# Nanobody design against a DUF4825 domain-containing protein

The target was a DUF4825 domain-containing protein from Bacillaceae. The binding site spanned helices and loops and was rich in aspartate and glutamate. All structures and changes in binding described here were computed rather than measured.

Target sequence: MLILTLMVLLTGCAANPEKEADITSIEDVSVNTLKENSGTYVGDNSKVQAILQELPGGETIKEIDLSGEMVRVTYGYEKEGKLSESDLNEYWFDGTNVNRKNFYYNAIYLTLLVPNAKEYHFTVDESMVSVSRDKMVAGLSKEFSDFPKGDEIWDRKTVSTFIEEHEGKLTEMATKYQTFFE

Starting nanobody (VHH, 124 residues): QVQLQESGGGLVQAGGSLRLSCTTSGFSLTKGAISWFRQAPGEEREFVGAIRLARDTTDYADSVKGRFTISRDNAKNTFYLQMNSLKTEDTAVYYCAKVRFGSGARRLERVKYWGQGTQVTVSS

Folding the sequences together gives this model.
């Protein structure tokens, strides 16, 4: 009776049990894992998907479209997924513009890791950022005299070293995206 | 079964030290944060410090920076709040908490699970 009562009580207390999975924040990202994806071609669907899944909000991806050498990502709630709609809304729309901070963080790392991608398009609900690679390179080159130029962006050791040396500043540029990219 | 159990509270003289423990079970320790909050009588619960679980990065309220240190023992699923140079204004009930997202480590409304709290009293 106690076990049955406790299970009914627990089910009753969680009458709308939310799906439980963590969503990666900028503060959670492991650049040690990310940097190993340098030199990725935008046409490599499996590698680009792996990069996006390690980036902030990656657990909430609904759709990726890489056609035309663009990286187009739609984030959101899926009924069949592991995450509740309330969790997604609390994550993406937290009152601090985490959605745009994430989008620029993701654009920074796609610029470093996927050098032949030409544009980045990110959408969650009504929030959208569209930014060219050229815009991202301009902002990054202004801040970093050692930003990899020309064919250096394809050299995995050069890019890996750049990311290791500049992780903190790269994060700052994403959180202050209006200053650096707008 | 989800548990956060604080221990190590008590009475200590100003200038002294105390270490609180938070033993956890029943939830993932891979993302989000373990945060410490405190509540003095008649006050709102306030952020003290946190460890973000993905990379073990720590964050502290300005009022405790340099005096308090958070650490973890992965083998025991236990988190510690080392409190040094204690002041009478540190007197409070201290709570450990699991916060849902690393970005929410400072925010009460992001707490998913609360501990029961442990009293710390700093006498002059």
């Amino acid at each position: 009776m106690l076990i049955l009562t406790l299970m009914v009580l627990l089910t009753g207390c969680a009458a709308n049990p939310e799906k439980e999975a963590d969503i990666t924040s900028i503060e959670d990202v492991s650049v040690n894992t990310l940097k190993e994806n340098s030199g990725t071609y935008v046409g490599d669907n499996s590698k680009v998907q792996a990069i996006l899944q390690e980036l902030p909000g990656g657990e909430t991806i609904k759709e990726i479209d890489l056609s035309g050498e663009m990286v187009r990502v739609t984030y959101g709630y899926e009924k069949e997924g592991k995450l509740s709609e309330s969790d997604l809304n609390e994550y993406w729309f937290d009152g601090t513009n985490v959605n745009r901070k994430n989008f620029y963080y993701n654009a920074i790392y796609l610029t470093l890791l996927v050098p032949n991608a030409k544009e980045y398009h990110f959408t969650v609900d009504e929030s959208m950022v569209s930014v060219s690679r050229d815009k991202m390179v301009a902002g990054l080159s202004k801040e970093f005299s050692d930003f990899p130029k020309g064919d250096e962006i394809w050299d995995r050791k050069t890019v890996s070293t750049f990311i290791e040396e500049h992780e903190g500043k790269l994060t700052e540029m994403a959180t202050k995206y209006q200053t650096f990219f707008e | 079964q989800v548990q956060l159990q604080e221990s190590g509270g008590g009475l200590v003289q100003a200038g002294g030290s105390l270490r609180l423990s938070c033993t956890t079970s029943g939830f993932s320790l891979t993302k989000g944060a373990i945060s410490w909050f405190r509540q003095a009588p008649g006050e709102e619960r306030e952020f003290v410090g946190a460890i973000r679980l993905a990379r073990d990065t720590t964050d502290y309220a300005d009022s405790v920076k340099g005096r308090f240190t958070i650490s973890r023992d992965n083998a025991k699923n236990t988190f510690y709040l080392q409190m040094n140079s204690l002041k009478t204004e540190d007197t409070a009930v201290y709570y450990c908490a699991k916060v849902r997202f690393g970005s929410g480590a400072r925010r009460l409304e992001r707490v998913k699970y609360w501990g029961q709290g442990t009293q710390v009293t700093v006498s002059s």

Numbering is sequential along each chain and follows no antibody scheme. Initially, binder K31 in CDR1 paired with target E59, and CDR2 met target E27, D28, V29 and E167. In CDR3, F101 lay against target I23, E90 and Y91, while several basic residues reached carboxylates on the target.

All mutations were in the binder. Each mutant was made from and compared with the parent, meaning the best design up to that point.

## 1. S103H

S103, in CDR3, made a backbone hydrogen bond to target S25. From what the model said, S103H likely enhanced binding greatly, and the mutant became the parent.

H103 kept that bond, added hydrogen bonds to target S25 and the Y91 backbone, and nestled against target S25, Y91 and V98. Binder G102 also gained a backbone bond to target S25, while binder K112 lost its salt bridge to target E20. The imidazole probably filled space that serine left empty while satisfying nearby polar groups.

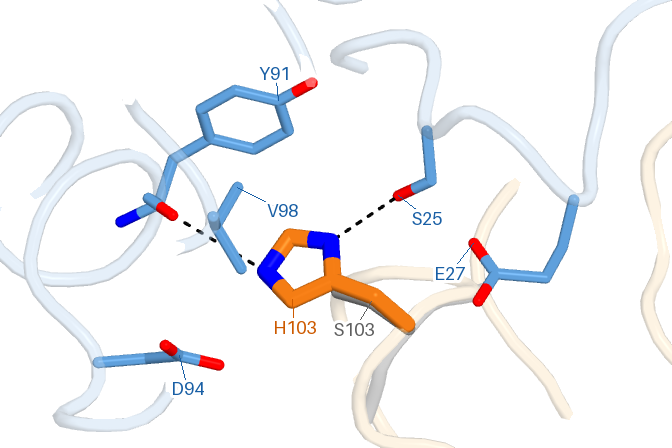
S103H with target S25, E27, Y91, D94 and V98, showing the old side chain in gray, the new one in orange and target residues in blue. These views use one predicted model apiece and draw its polar contacts as dashes; the discussion ignores those that don't recur across predictions.

## 2. G26K

G26, in CDR1, had no stable contact with the target. In the presence of G26K, predicted binding appeared diminished, and the parent was kept.

K26 made no lasting contact either, although binder K112 regained its salt bridge to target E20. The contacts did not explain the loss.

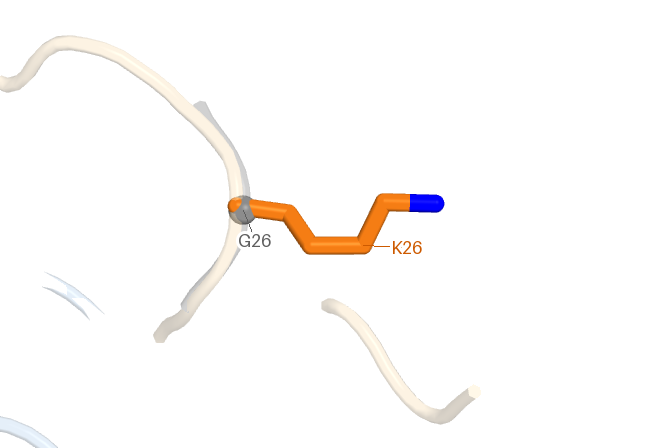
G26K, with the old binder laid onto the new pose and no target residue near enough to draw.

## 3. R100F

R100, in CDR3, lay against target D87 and formed salt bridges with D87 and E90. The R100F change sharply decreased the binder's predicted affinity and was dropped.

F100 rested on target D22 and made a backbone-to-backbone hydrogen bond with target I23. Binder K98 gained a salt bridge to target D22, but binder S28 and T30 lost their hydrogen bonds to it. A nonpolar ring was probably a poor replacement for arginine among so many carboxylates.

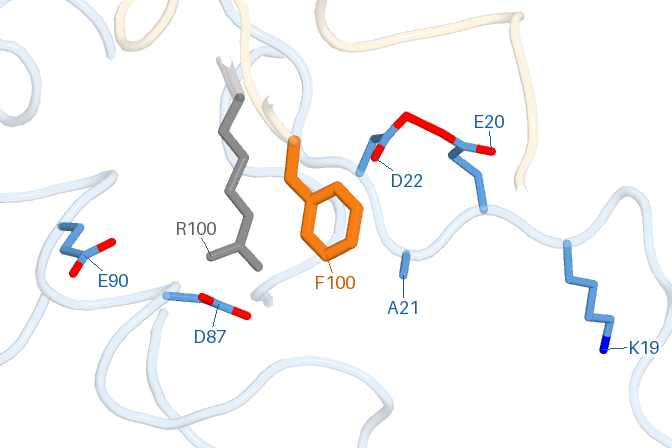
R100F with target E20, D22, D87 and E90.

## 4. S28W and G102N

S28, in CDR1, touched target P17 and hydrogen-bonded to target D22, while the G102 backbone in CDR3 bonded to target S25. According to the model, S28W with G102N likely diminished binding, so neither was kept.

The pose shifted, and W28 found no steady partner. N102 touched target S25 and hydrogen-bonded to target D28, but binder H103 lost its backbone bond and packing with S25. Either mutation could have caused the loss.

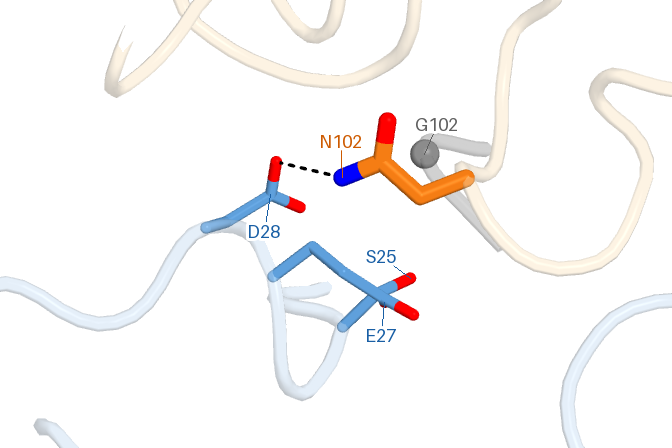
G102N with target S25, E27 and D28.

## 5. R100Y

The parent's R100 was paired with target D87 and E90. With R100Y present, modelled binding appeared greatly diminished, and arginine stayed.

Y100 hydrogen-bonded to target E20 and the I23 backbone and lay against target E20 and D87. Binder R52, K98 and K112 gained salt bridges, while S28, T30 and R107 lost hydrogen bonds. As with phenylalanine, the new contacts apparently did not repay the loss of the arginine pairings and the CDR1 bonds.

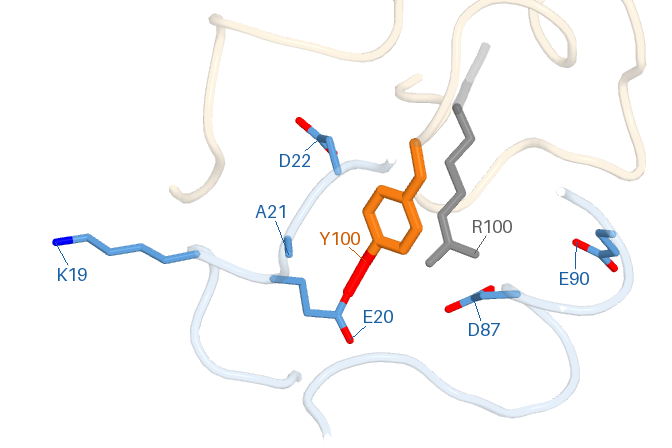
R100Y with target E20, D22, D87 and E90.

## 6. R110Y

R110, in CDR3, rested against target D94. Within the binder, the R110Y change decreased computed affinity for the target, and it was not carried forward.

Y110 rested against the same aspartate and no other contact changed, so the contacts offered no explanation.

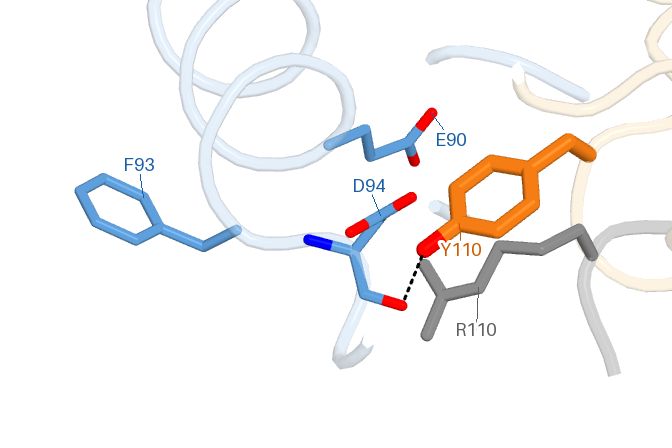
R110Y with target E90, F93 and D94.

## 7. G26Q

The parent's G26 had no regular partner on the target. The model indicated that G26Q likely diminished binding, and glycine was retained.

Q26 also lacked a partner. Binder S28 lost its hydrogen bond to target D22, while binder R110 gained one to the backbone of target E90. Since lysine had also fared worse, glycine may have allowed a CDR1 backbone shape that these residues disfavored.

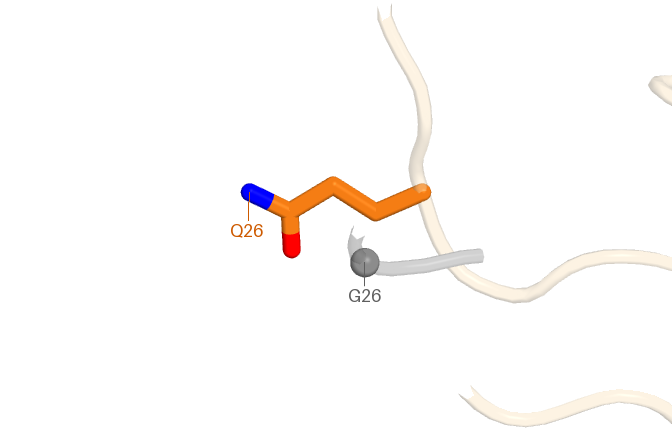
G26Q, with the old binder laid onto the new pose and no target residue near enough to draw.

## 8. G102S

G102 contacted target S25 through a backbone hydrogen bond. In the presence of G102S, predicted binding appeared enhanced, and this mutant became the parent.

S102 preserved the backbone bond and added a hydrogen bond to target D28. Its small hydroxyl side chain seemed to reach the carboxylate without disturbing neighboring contacts.

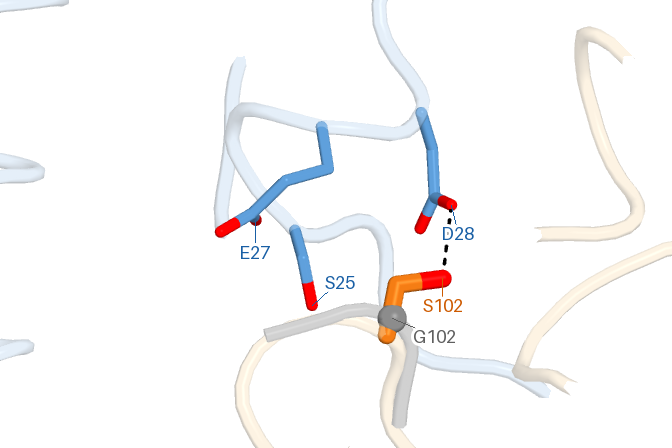
G102S with target S25, E27 and D28.

## 9. R100H and R110F

In this parent, R100 touched target E20, formed a salt bridge with target D87 and bonded to the backbone of target A21. R110 lay against target D94. Together, R100H and R110F increased the binder's predicted affinity, and both passed into the new parent.

H100 hydrogen-bonded to target D22 and, backbone to backbone, to I23, while F110 covered target E90 and D94. Binder K98 and K112 gained salt bridges to target D22 and D87, respectively, although binder T30, F101 and R107 each lost a contact. A compact polar ring may have suited position 100 better than the larger aromatics, or F110 may have offset a cost there. Neither mutation was tested alone.

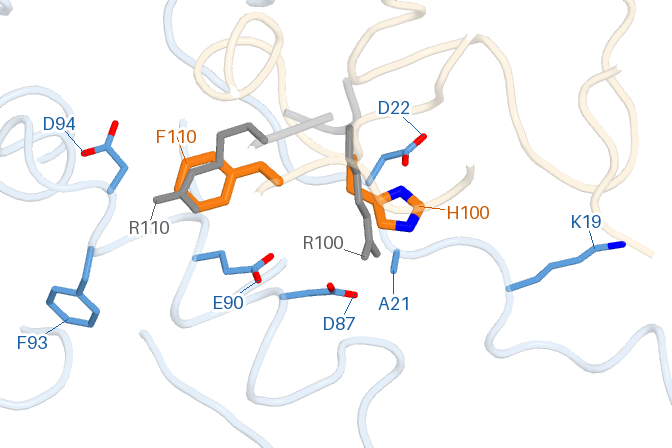
R100H and R110F with target A21, D22, D87, E90 and D94.

## 10. F110K

F110 lay across target E90 and D94. From what the model said, F110K likely diminished binding, and phenylalanine stayed.

K110 only grazed those two residues. Packing against their side chains apparently mattered more here than offering an opposite charge, though the earlier tyrosine result suggested that not every ring would serve.

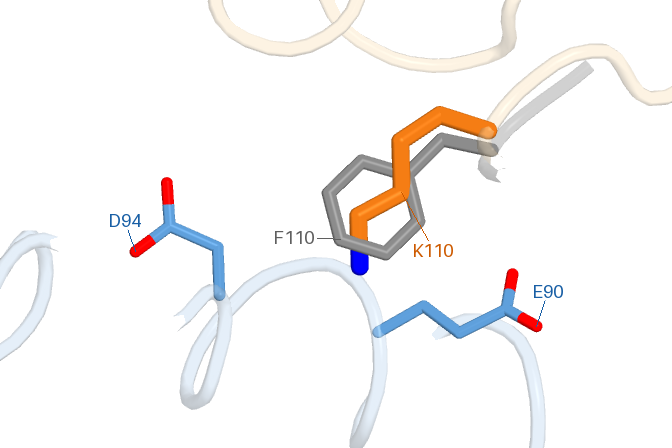
F110K with target E90 and D94.

## 11. R55Y and H103K

R55, in CDR2, touched target D28, bonded to the backbone of target V29 and formed a salt bridge with target E167. H103 sat among target S25, Y91, D94 and V98. With R55Y and H103K present, computed binding appeared greatly diminished, and the parent was kept.

The model could not place this mutant reliably, so no new contacts could be read. Replacing two well-connected residues probably undermined the interface, but their separate effects were unknown.

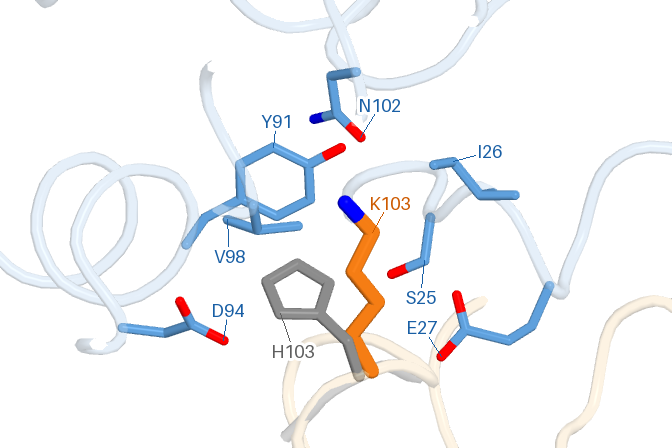
H103K, with the mutant laid onto the earlier design's pose beside target S25, Y91, D94 and V98.

## 12. E109D and K112L

In CDR3, E109 only brushed target E90, while K112 formed a salt bridge with target D87. The E109D and K112L changes strongly decreased predicted affinity and were discarded.

Neither new residue held a contact with the target. Binder H100 traded its bonds to target D22 and I23 for one to D87, and binder K98 lost its salt bridge. Removing the lysine's charge was a plausible cause, but E109D could also have contributed.

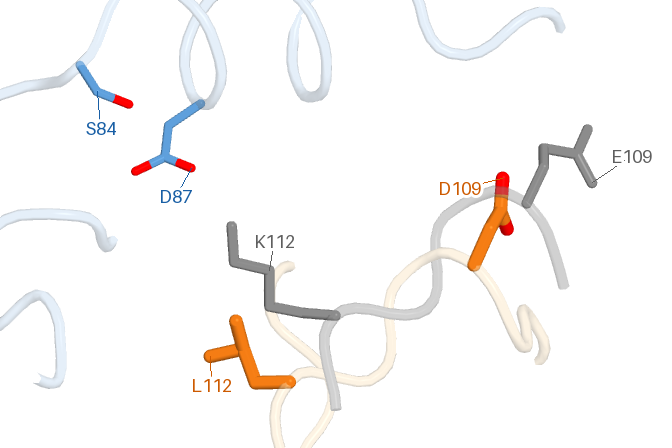
K112L and E109D with target S84 and D87.

## 13. H103S

H103 hydrogen-bonded to target S25 and the Y91 backbone and fitted against target S25, Y91, D94 and V98. By the model's account, reverting it to serine likely diminished binding, so histidine remained.

S103 still bonded to target S25 but lost the packing and the bond to Y91. This supported the inference from the first mutant that the ring supplied the benefit.

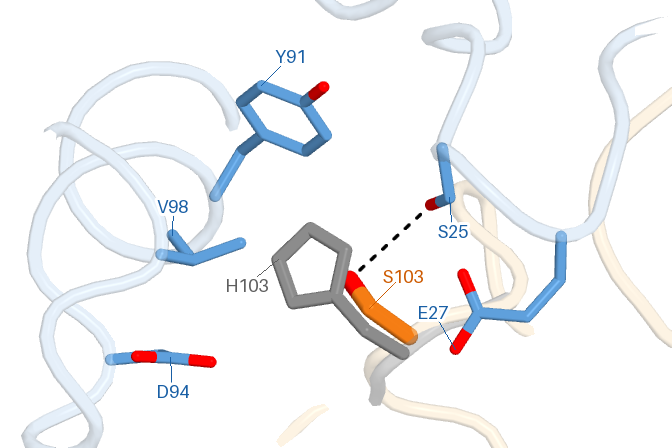
H103S with target S25, E27, Y91, D94 and V98.

## 14. F101Y

F101 pressed against target E90 and Y91. In the presence of F101Y, predicted binding appeared much weaker, and the parent was unchanged.

Y101 kept both contacts and added a hydrogen bond to the backbone of target D87, but binder H100 lost its backbone bond to target I23. Accommodating the hydroxyl may have displaced the loop, costing more than the new bond returned.

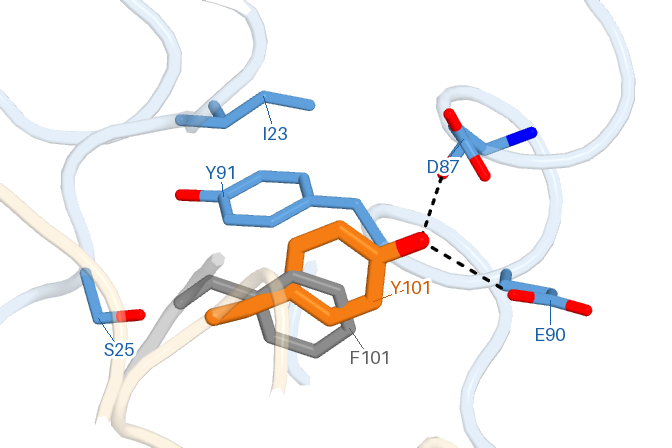
F101Y with target I23, S25, D87, E90 and Y91.

## 15. S102N

S102 hydrogen-bonded to target S25 and D28 and touched target E27. Within the binder, the S102N change greatly decreased modelled affinity, and serine was retained.

N102 kept both hydrogen bonds but lost the contact with target E27. Binder R55 and H103 no longer packed against target D28 and S25, respectively, although binder K31 and R52 gained polar contacts. The larger amide probably crowded this spot, consistent with the disturbance of H103 in the earlier mutant carrying N102.

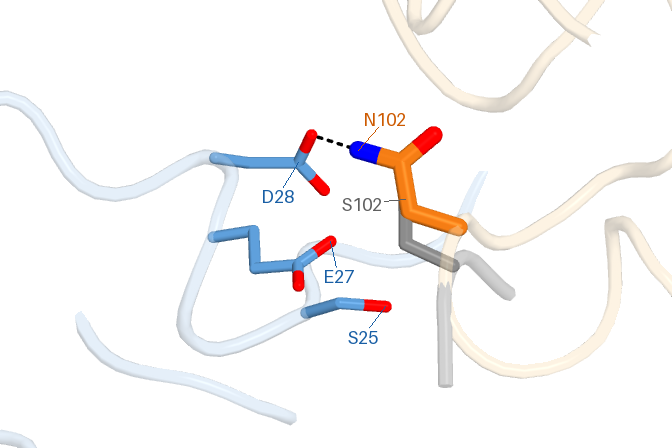
S102N with target S25, E27 and D28.

## 16. F101L

The F101 ring lay on target E90 and Y91. The model suggested that F101L likely diminished binding by a wide margin, and the mutation was dropped.

L101 touched the same residues, but the backbone bonds from binder H100 to target I23 and from binder S102 to target S25 disappeared. Taken with F101Y, this suggested that phenylalanine's particular shape held the adjoining backbone in place.

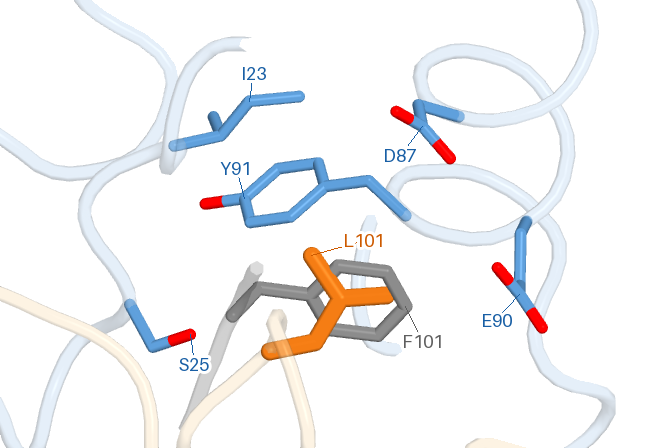
F101L with target I23, S25, D87, E90 and Y91.

## 17. H103I

H103 combined hydrogen bonds to target S25 and Y91 with packing that extended to target D94 and V98. With H103I present, predicted binding appeared greatly diminished, and the parent stood.

I103 touched only target V98, and binder H100 and S102 lost hydrogen bonds to target D22, I23 and S25. A branched, nonpolar side chain could not replace the imidazole's hydrogen bonds and probably unsettled its neighbors too.

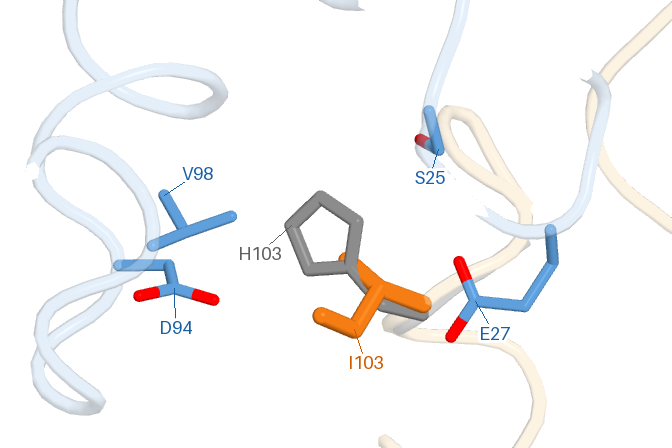
H103I, with the old binder laid onto the new pose beside target S25, E27, D94 and V98.

## The final design and what the target favored

The best design was mutant 9, which carried R100H, G102S, S103H and R110F. Its predicted binding was far better than that of the starting nanobody, and its interface was modelled with confidence.

Final sequence: QVQLQESGGGLVQAGGSLRLSCTTSGFSLTKGAISWFRQAPGEEREFVGAIRLARDTTDYADSVKGRFTISRDNAKNTFYLQMNSLKTEDTAVYYCAKVHFSHGARRLEFVKYWGQGTQVTVSS

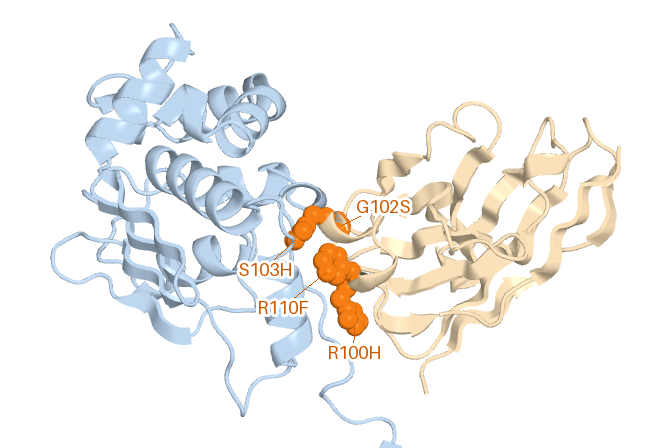
The whole final complex, with the target in pale blue, the binder in pale orange and side chains that differ from the start as orange spheres.

The predictions favored a closely fitted CDR3 at binder positions 100 to 103. They preferred phenylalanine at 101 against target E90 and Y91, a small hydrogen-bonding serine at 102 beside target D28, and histidine at 103 to both pack and hydrogen-bond around target S25 and Y91. Histidine at 100 and phenylalanine at 110 were favored as a pair. Around this core, binder K31, R55, K98 and K112 paired with target E59, E167, D22 and D87, respectively, although none of them was mutated alone.

The predictions argued against phenylalanine or tyrosine at binder position 100, tyrosine or leucine at 101, asparagine at 102, tyrosine or lysine at 110, and replacing G26 or H103. Acidic as the site was, they did not reward added positive charge that found no partner, or a new hydrogen bond that came at the expense of the CDR3 backbone's fit.